Side-chain swaps in a minibinder for a nitrite reductase subunit

The target is the small subunit of assimilatory nitrite reductase [NAD(P)H] from Bacillales.

Target sequence: MSKVDQLKRVEVAALQDLSVGIGKRVNVSGEEIALFKQKGGTVSAIQNSCPHKGGPLSEGIVSGEHVFCPLHDWKINMKDGQVQAPDVGCVKKYEVEIVGEKVYIFVD

Starting binder sequence: SHEITFPWKGPFTPEIIEIALENKKDYAEDQGYDPDNVELVEETDHELLFVLRDGGDIVVRFIINRQ

Co-folded model of the target and the binder:
């Protein structure tokens, strides 16, 4: 995945449309992505599909840096996409940029 | 008031209920409300209902439905 030459920067949300604690589903070029706003205004973006059974992470319960998948409560770190022990796996993480109250992600 | 519904498939363990309450308190605080005005008002095998009150009025109902 080339960050410099090959990624598209796509506006996906206004920052004001994100609520701390509630994920937002967006679809970009056929990829479903879950956005999460944290206190302080930072935003994380991960694939909106739990690696276990495809649970929509945007509908999960957010606690700290983690989201709990609504299907079987797998715990995923929202910043790096890593599934937490005792479970295993990961989801794709997307780079995020916030400019002038707009949220952009970088996709292939 | 408005209503936000969340599906859930696992059991409502004490840990999940506590995390859900903390999550709704964080939402309330982010929206400019007192997080202590969020409370769990119904707990059944199929539903958790939290309410956020402002001055006695319910302004948000958070429903977690177990599938």
């Amino acid at each position: 995945m080339s960050k410099v030459d090959q990624l598209k920067r796509v506006e996906v949300a206004a920052l004001q449309d994100l609520s701390v604690g509630i994920g937002k589903r967006v679809n970009v070029s056929g990829e479903e992505i879950a956005l999460f706003k944290q206190k302080g205004g930072t935003v994380s973006a991960i694939q909106n599909s739990c690696p276990h059974k495809g649970g929509p992470l945007s509908e999960g319960i957010v606690s700290g840096e983690h989201v709990f998948c609504p299907l079987h409560d797998w715990k995923i770190n929202m910043k790096d996409g890593q599934v937490q022990a005792p479970d295993v796996g990961c989801v794709k993480k997307y780079e995020v940029e916030i400019v002038g109250e707009k949220v952009y992600i970088f996709v292939d | 008031s408005h209503e936000i519904t969340f599906p859930w498939k696992g059991p409502f363990t004490p840990e999940i209920i506590e995390i859900a309450l903390e999550n709704k308190k964080d939402y309330a605080e982010d929206q400019g409300y007192d997080p202590d005005n969020v409370e769990l008002v119904e707990e059944t095998d199929h539903e958790l209902l939290f309410v956020l009150r402002d001055g006695g009025d319910i302004v948000v109902r958070f429903i977690i439905n177990r599938q």

All structures and outcomes here are computed predictions about the interface, not measurements.

1. Q: Does D57E weaken or strengthen the binder's grip on the target? A: It is predicted to strengthen it. The swap lengthens an acidic side chain on the binder's fourth strand, but neither version stays in touch with the target, so the contacts do not explain the gain. This mutant becomes the parent sequence, the design that new swaps are made in and compared with.

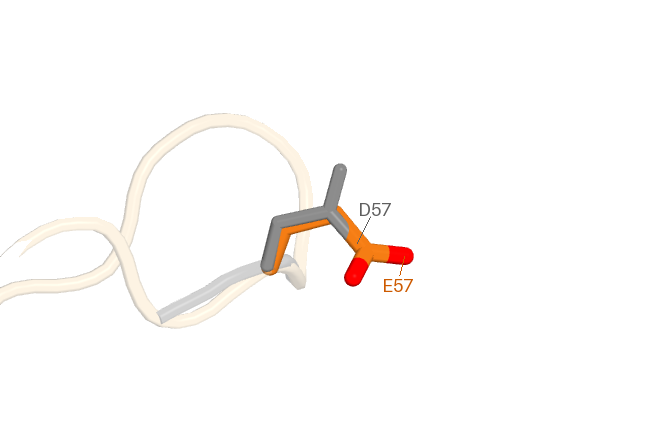
D57E, with the old binder laid onto the new pose, the old side chain gray and the new one orange; target residues, blue in close-ups, are too distant to appear. Throughout, dashed lines are the polar contacts of just the one model drawn; the text follows the consensus of the predictions, so the two can differ.

2. Q: Is the Q31F mutant a stronger or weaker binder than the parent sequence? A: Much weaker, by prediction. Q31, on the binder's first helix, only grazes target S19, and with phenylalanine the binder cannot be placed reliably. A bulky nonpolar ring may suit this polar edge poorly. Q31 stays.

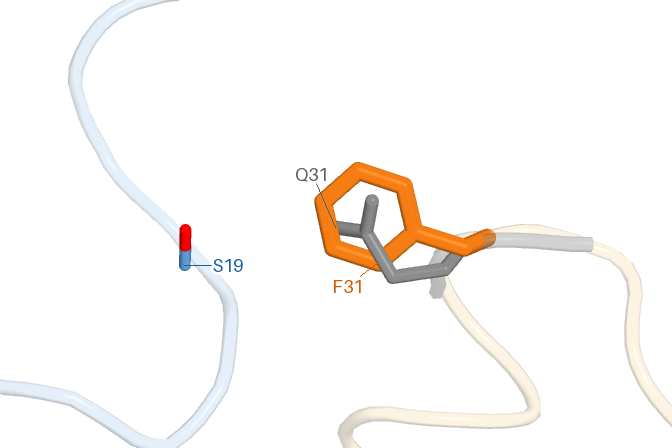
Q31F beside target S19.

3. Q: Should I expect F6Y to boost binding? A: No, expect a steep decline. F6, on the binder's first strand, rests against target I22, whereas tyrosine loses that contact and just brushes target E59. The added hydroxyl probably draws the ring away from its hydrophobic partner. The swap is dropped.

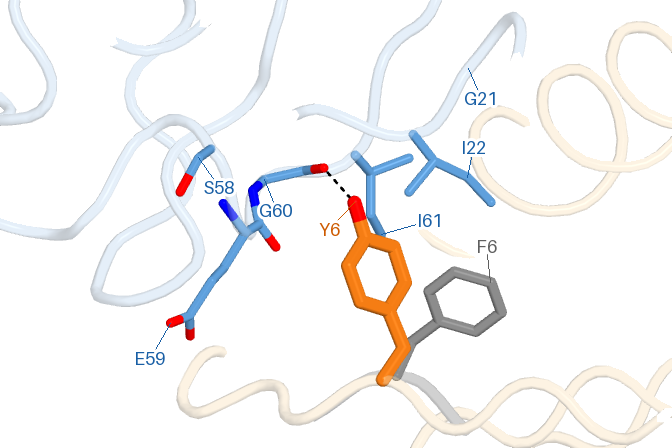
F6Y among target G21, I22, E59, G60 and I61.

4. Q: Is D30R tolerated without loss of affinity? A: No, predicted affinity falls sharply. D30, on the binder's first helix, lies against target V20 and hydrogen-bonds to its backbone. The arginine mutant has no dependable binding position, plausibly because a long, positive side chain cannot replace a short hydrogen-bond acceptor. D30 stays.

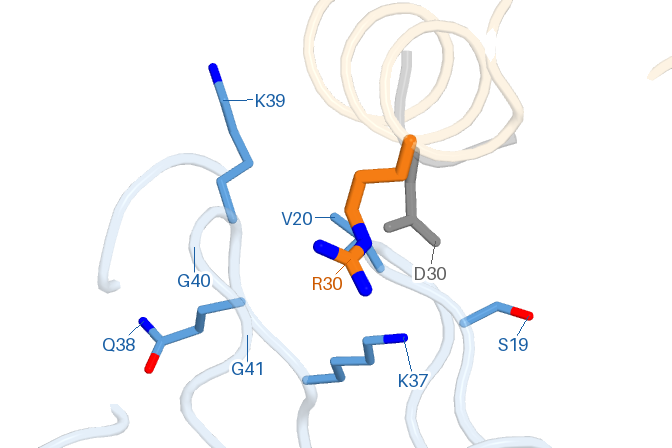
D30R laid onto the earlier design's pose, near target S19, V20, K37 and K39.

5. Q: Is P7N harmful or helpful to the complex? A: Neither; it is modelled as roughly neutral. P7, on the binder's first strand, skims target E59. Asparagine skims both E59 and P70 of the target, and binder I4 picks up contact with target I22. Such light contact at position 7 may explain the tolerance. The parent sequence is unchanged.

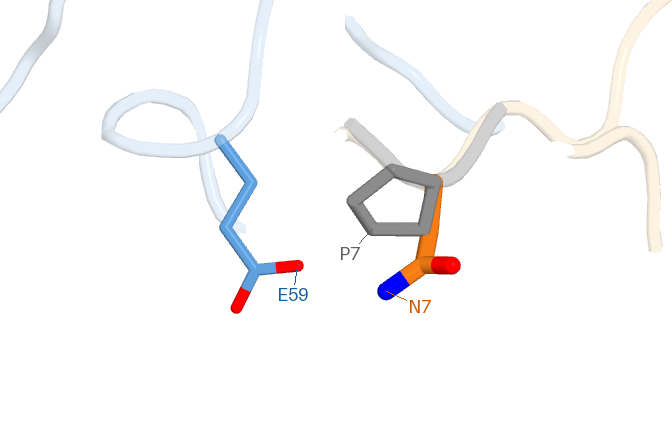
P7N beside target E59.

6. Q: Were the binder to carry D30F, how would it fare? A: Likely far worse than the parent sequence. The ring lies against target S19 and V20, but the hydrogen bond to the V20 backbone disappears, and binder Y27 loses contact with S19. Nonpolar contact seems a poor substitute for aspartate's polar chemistry. The swap is discarded.

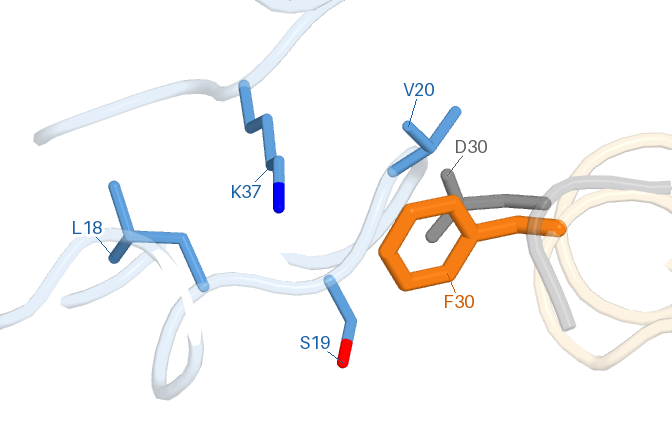
D30F with target L18, S19, V20 and K37.

7. Q: Does W8F loosen or tighten the binder's grip? A: It loosens the predicted grip greatly. W8, on the binder's first strand, nestles against target I61, F68, C69, P70 and D73. With phenylalanine, no trustworthy arrangement of the complex emerges. The smaller ring probably cannot span this largely hydrophobic patch, and W8 stays.

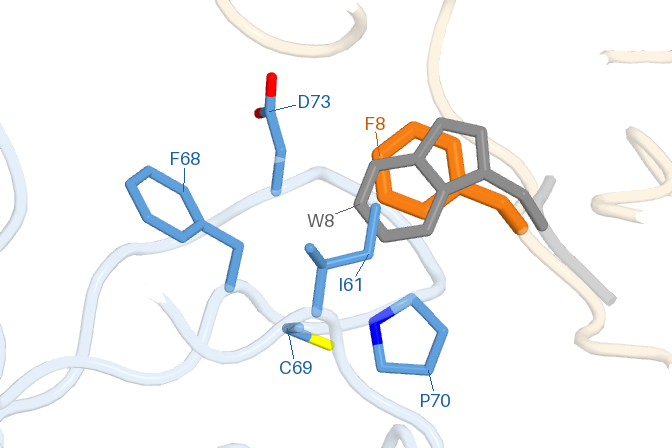
W8F with target I61, F68, C69, P70 and D73.

8. Q: Is the N23E mutant a stronger or weaker binder than the parent sequence? A: It is computed to be far weaker. N23, on the binder's first helix, hydrogen-bonds to the backbone of target G21 and V62 and touches G21 and I61. Glutamate leaves the binder's placement uncertain. It is longer, charged and lacks the amide's hydrogen-bond donor, any of which could spoil the fit. N23 stays.

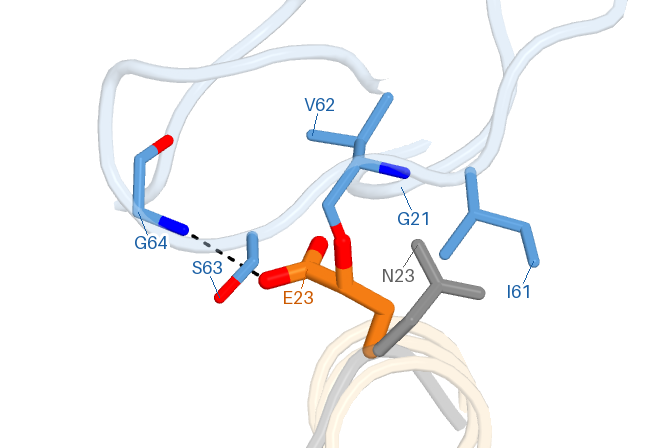
N23E near target G21, I61, V62 and S63.

9. Q: Should I expect N23V to boost binding? A: No, expect a large drop. Valine's side chain cannot hydrogen-bond to target G21 or V62, and again the binder finds no convincing position. Since an uncharged replacement also fares badly, the site appears to need asparagine's compact amide. The swap is dropped.

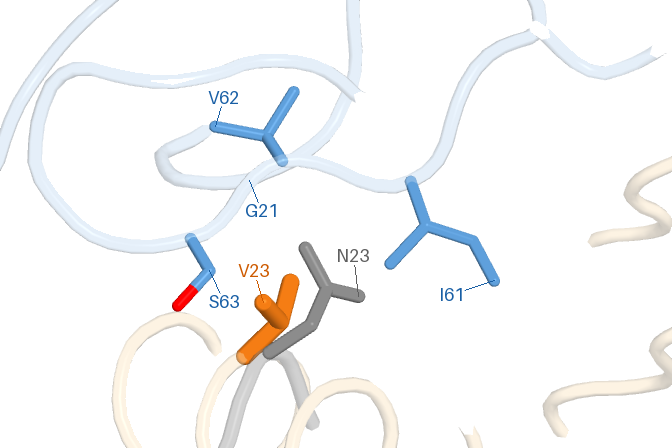
N23V near target G21, I61, V62 and S63.

10. Q: Is I19T tolerated without loss of affinity? A: No, modelled affinity falls. On the binder's first helix, both side chains meet target I61, S63 and F68. Binder E15 gains contact with target F68, while target I61 gains binder A20 and loses binder N23. The smaller, more polar threonine may cover the hydrophobic I61 and F68 less well. I19 stays.

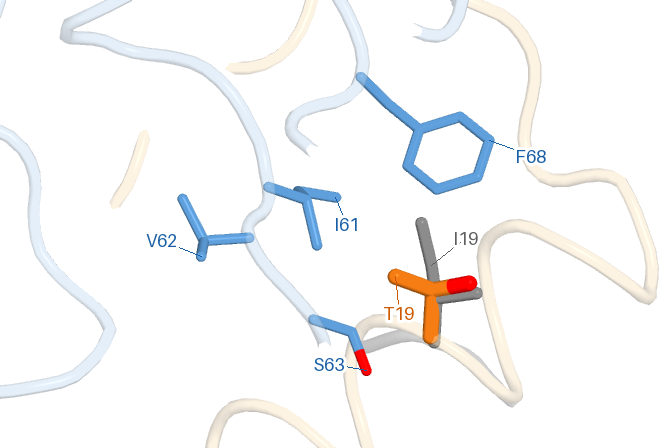
I19T with target I61, V62, S63 and F68.

11. Q: Is D30L harmful or helpful to the complex? A: Very harmful, in the prediction. Leucine branches like aspartate but has neither its charge nor its means of hydrogen-bonding to target V20, and the binder's placement becomes unreliable. Shape alone is apparently not enough, and D30 stays.

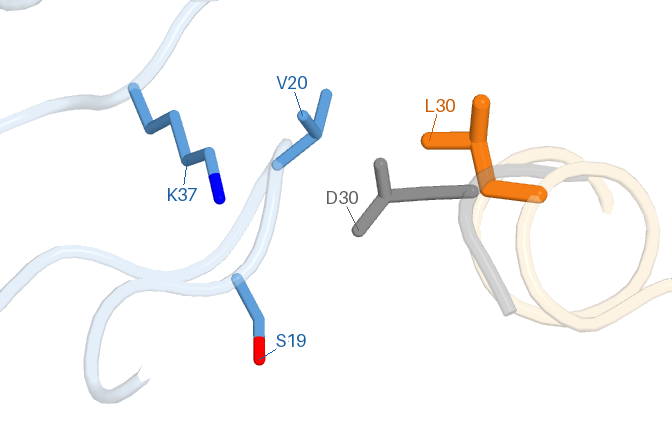
D30L beside target S19, V20 and K37.

12. Q: Were the binder to carry D30Q, how would it fare? A: Likely much worse than the parent sequence. Glutamine keeps both the contact with target V20 and the hydrogen bond to its backbone, so those do not account for the loss. Aspartate's shorter reach or its negative charge near target K37 may matter, which would fit all the replacements here. The swap is discarded.

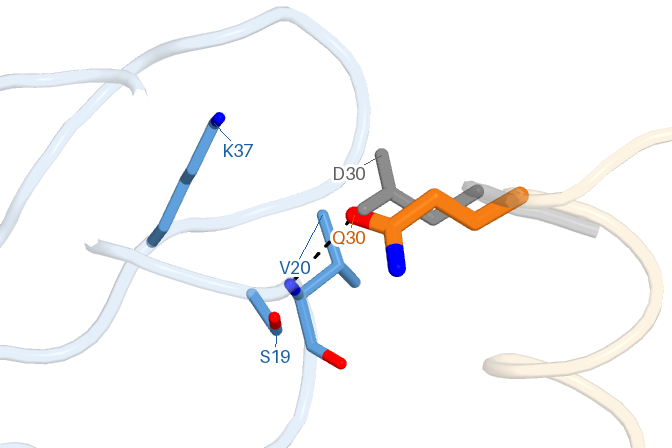
D30Q beside target S19, V20 and K37.

13. Q: Does K24F weaken or strengthen the binder's grip? A: It strengthens the computed grip. Neither side chain, on the binder's first helix, makes lasting contact with the target. Elsewhere, binder I4 gains contact with target I22, while binder I16 leaves target D73, binder I19 leaves target I61, and binder E22 loses its hydrogen bond to target S63. The benefit may be indirect, perhaps through how the helix sits within the binder, but the contacts do not settle it. K24F joins D57E in the parent sequence.

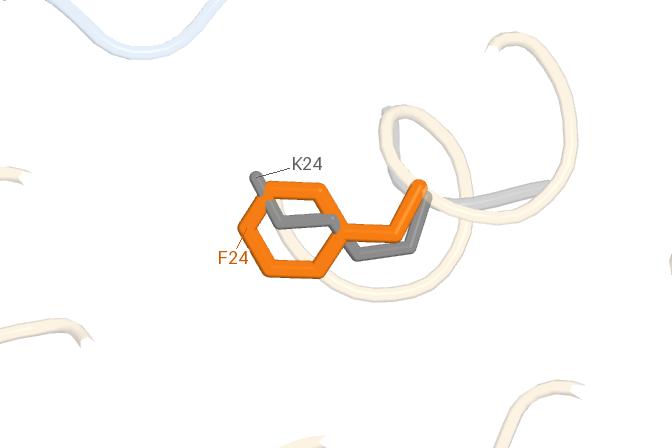
K24F, with no target residue near enough to draw.

14. Q: Is the W8Y mutant a stronger or weaker binder than the parent sequence? A: Far weaker, as modelled. Tyrosine keeps touching target D73 and adds a hydrogen bond to it, but gives up tryptophan's contacts with target I61, F68 and P70. The polar bond seemingly cannot repay the lost hydrophobic coverage. W8 stays.

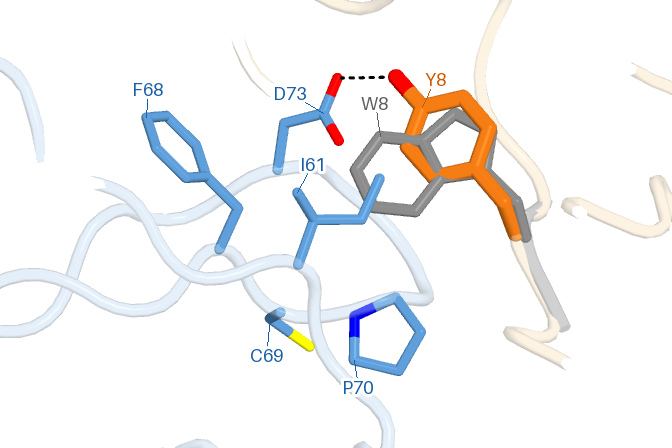
W8Y with target I61, F68, C69, P70 and D73.

15. Q: Should I expect K9Y to boost binding? A: Yes, a boost is predicted. K9, in a binder loop, touches target L71 and forms a backbone-to-backbone hydrogen bond with target P70. Tyrosine preserves both and also settles against P70. Aromatic rings pair well with proline, which probably explains the gain. The parent sequence now carries D57E+K24F+K9Y.

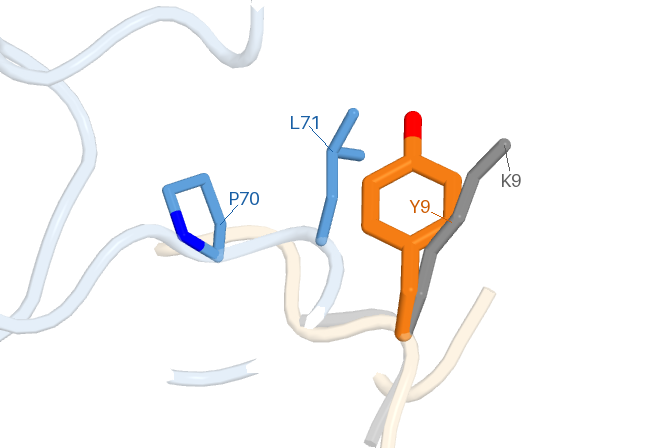
K9Y beside target P70 and L71.

16. Q: Is I16L tolerated without loss of affinity? A: Yes, predicted affinity is about the same. On the binder's first helix, either isomer only grazes target I61, which gains contact with binder F6 and I19 and loses it with binder A20. Similar chemistry at a peripheral site seems to make little difference. The parent sequence keeps I16.

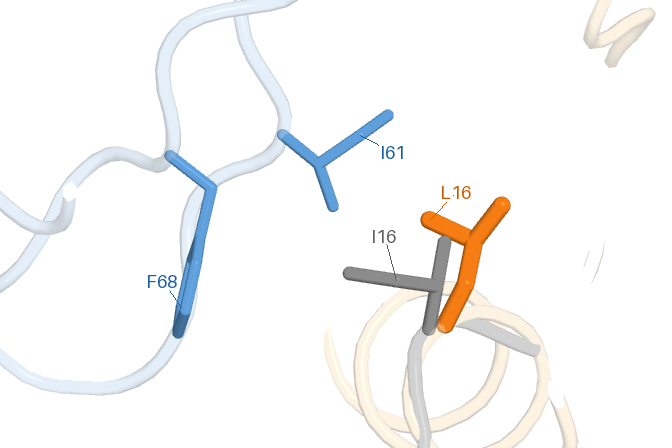
I16L near target I61 and F68.

17. Q: Is W8Y harmful or helpful now that the binder has Y9 next door? A: It is predicted to be harmful. Tyrosine at position 8 again touches and hydrogen-bonds to target D73 while losing target I61, F68 and P70. The penalty is smaller than before, but tryptophan's broad ring still appears the better fit, and it stays.

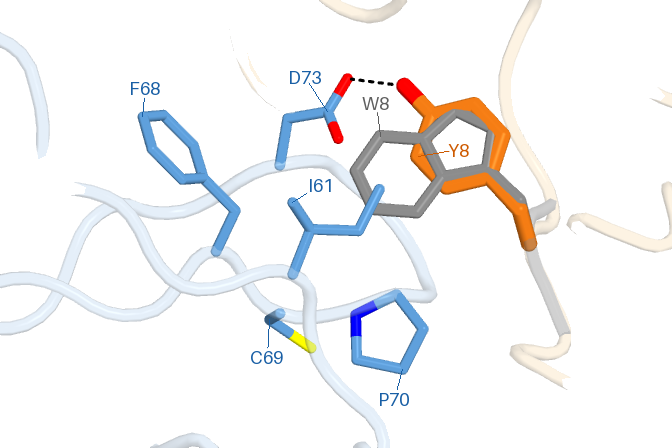
W8Y in the Y9 binder, with target I61, F68, C69, P70 and D73.

18. Q: Were the current parent sequence to carry F6Y, how would it fare? A: Likely worse. Tyrosine trades contact with target I22 for contact with target G60 and a hydrogen bond to the backbone of target G21. Binder W8 gains contact with target C69 and binder E29 forms a salt bridge with target K39, but binder D30 loses the salt bridge it has with target K37 in this parent. Both F6Y mutants lose the ring's contact with I22, making that a plausible cause. F6 stays.

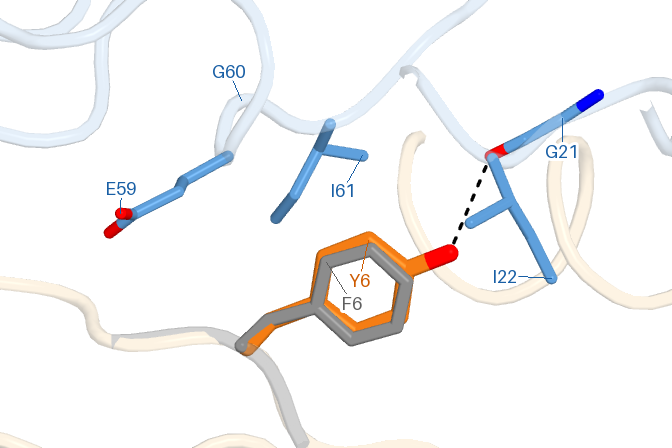
F6Y among target G21, I22, E59, G60 and I61.

The best design overall carries D57E+K24F+K9Y. It is predicted to bind far better than the starting binder, and its interface is modelled with confidence.

Final binder sequence: SHEITFPWYGPFTPEIIEIALENFKDYAEDQGYDPDNVELVEETDHELLFVLRDGGEIVVRFIINRQ

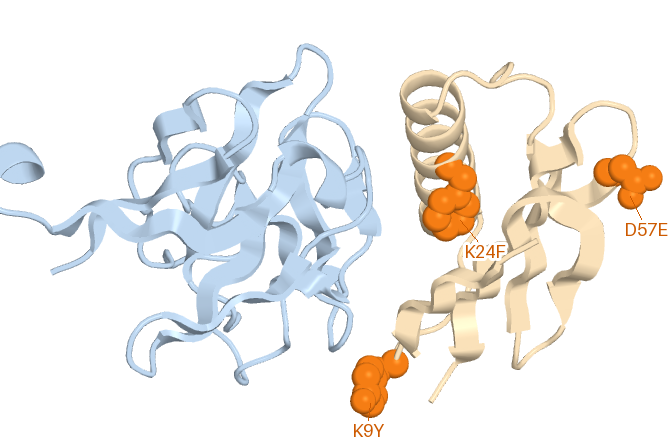
The final complex, with the target pale blue, the binder pale orange and the side chains changed by D57E+K24F+K9Y as orange spheres.

Against this target, the predictions favor aromatic rings along the binder's first strand and adjoining loop: phenylalanine at 6 against target I22, tryptophan at 8 across target I61, F68, P70 and D73, and tyrosine at 9 against target P70 and L71. On the first helix they favor hydrophobic I19 against target F68, together with short polar side chains that reach the target's backbone: N23 to target G21, and D30 to target V20, with a salt bridge to target K37.

Binder D26 also pairs with target K39, and binder Y27 lies against target S19 and I22, though no swap tests either. Binder F24 and E57 help without steady target contact, while positions 7 and 16 tolerate the swaps tried. The predictions argue against a smaller ring at 8, a hydroxyl on the ring at 6, threonine at 19, phenylalanine at 31, and replacing N23 or D30. At positions 6 and 8, they prefer keeping hydrophobic contact to trading it for a new hydrogen bond.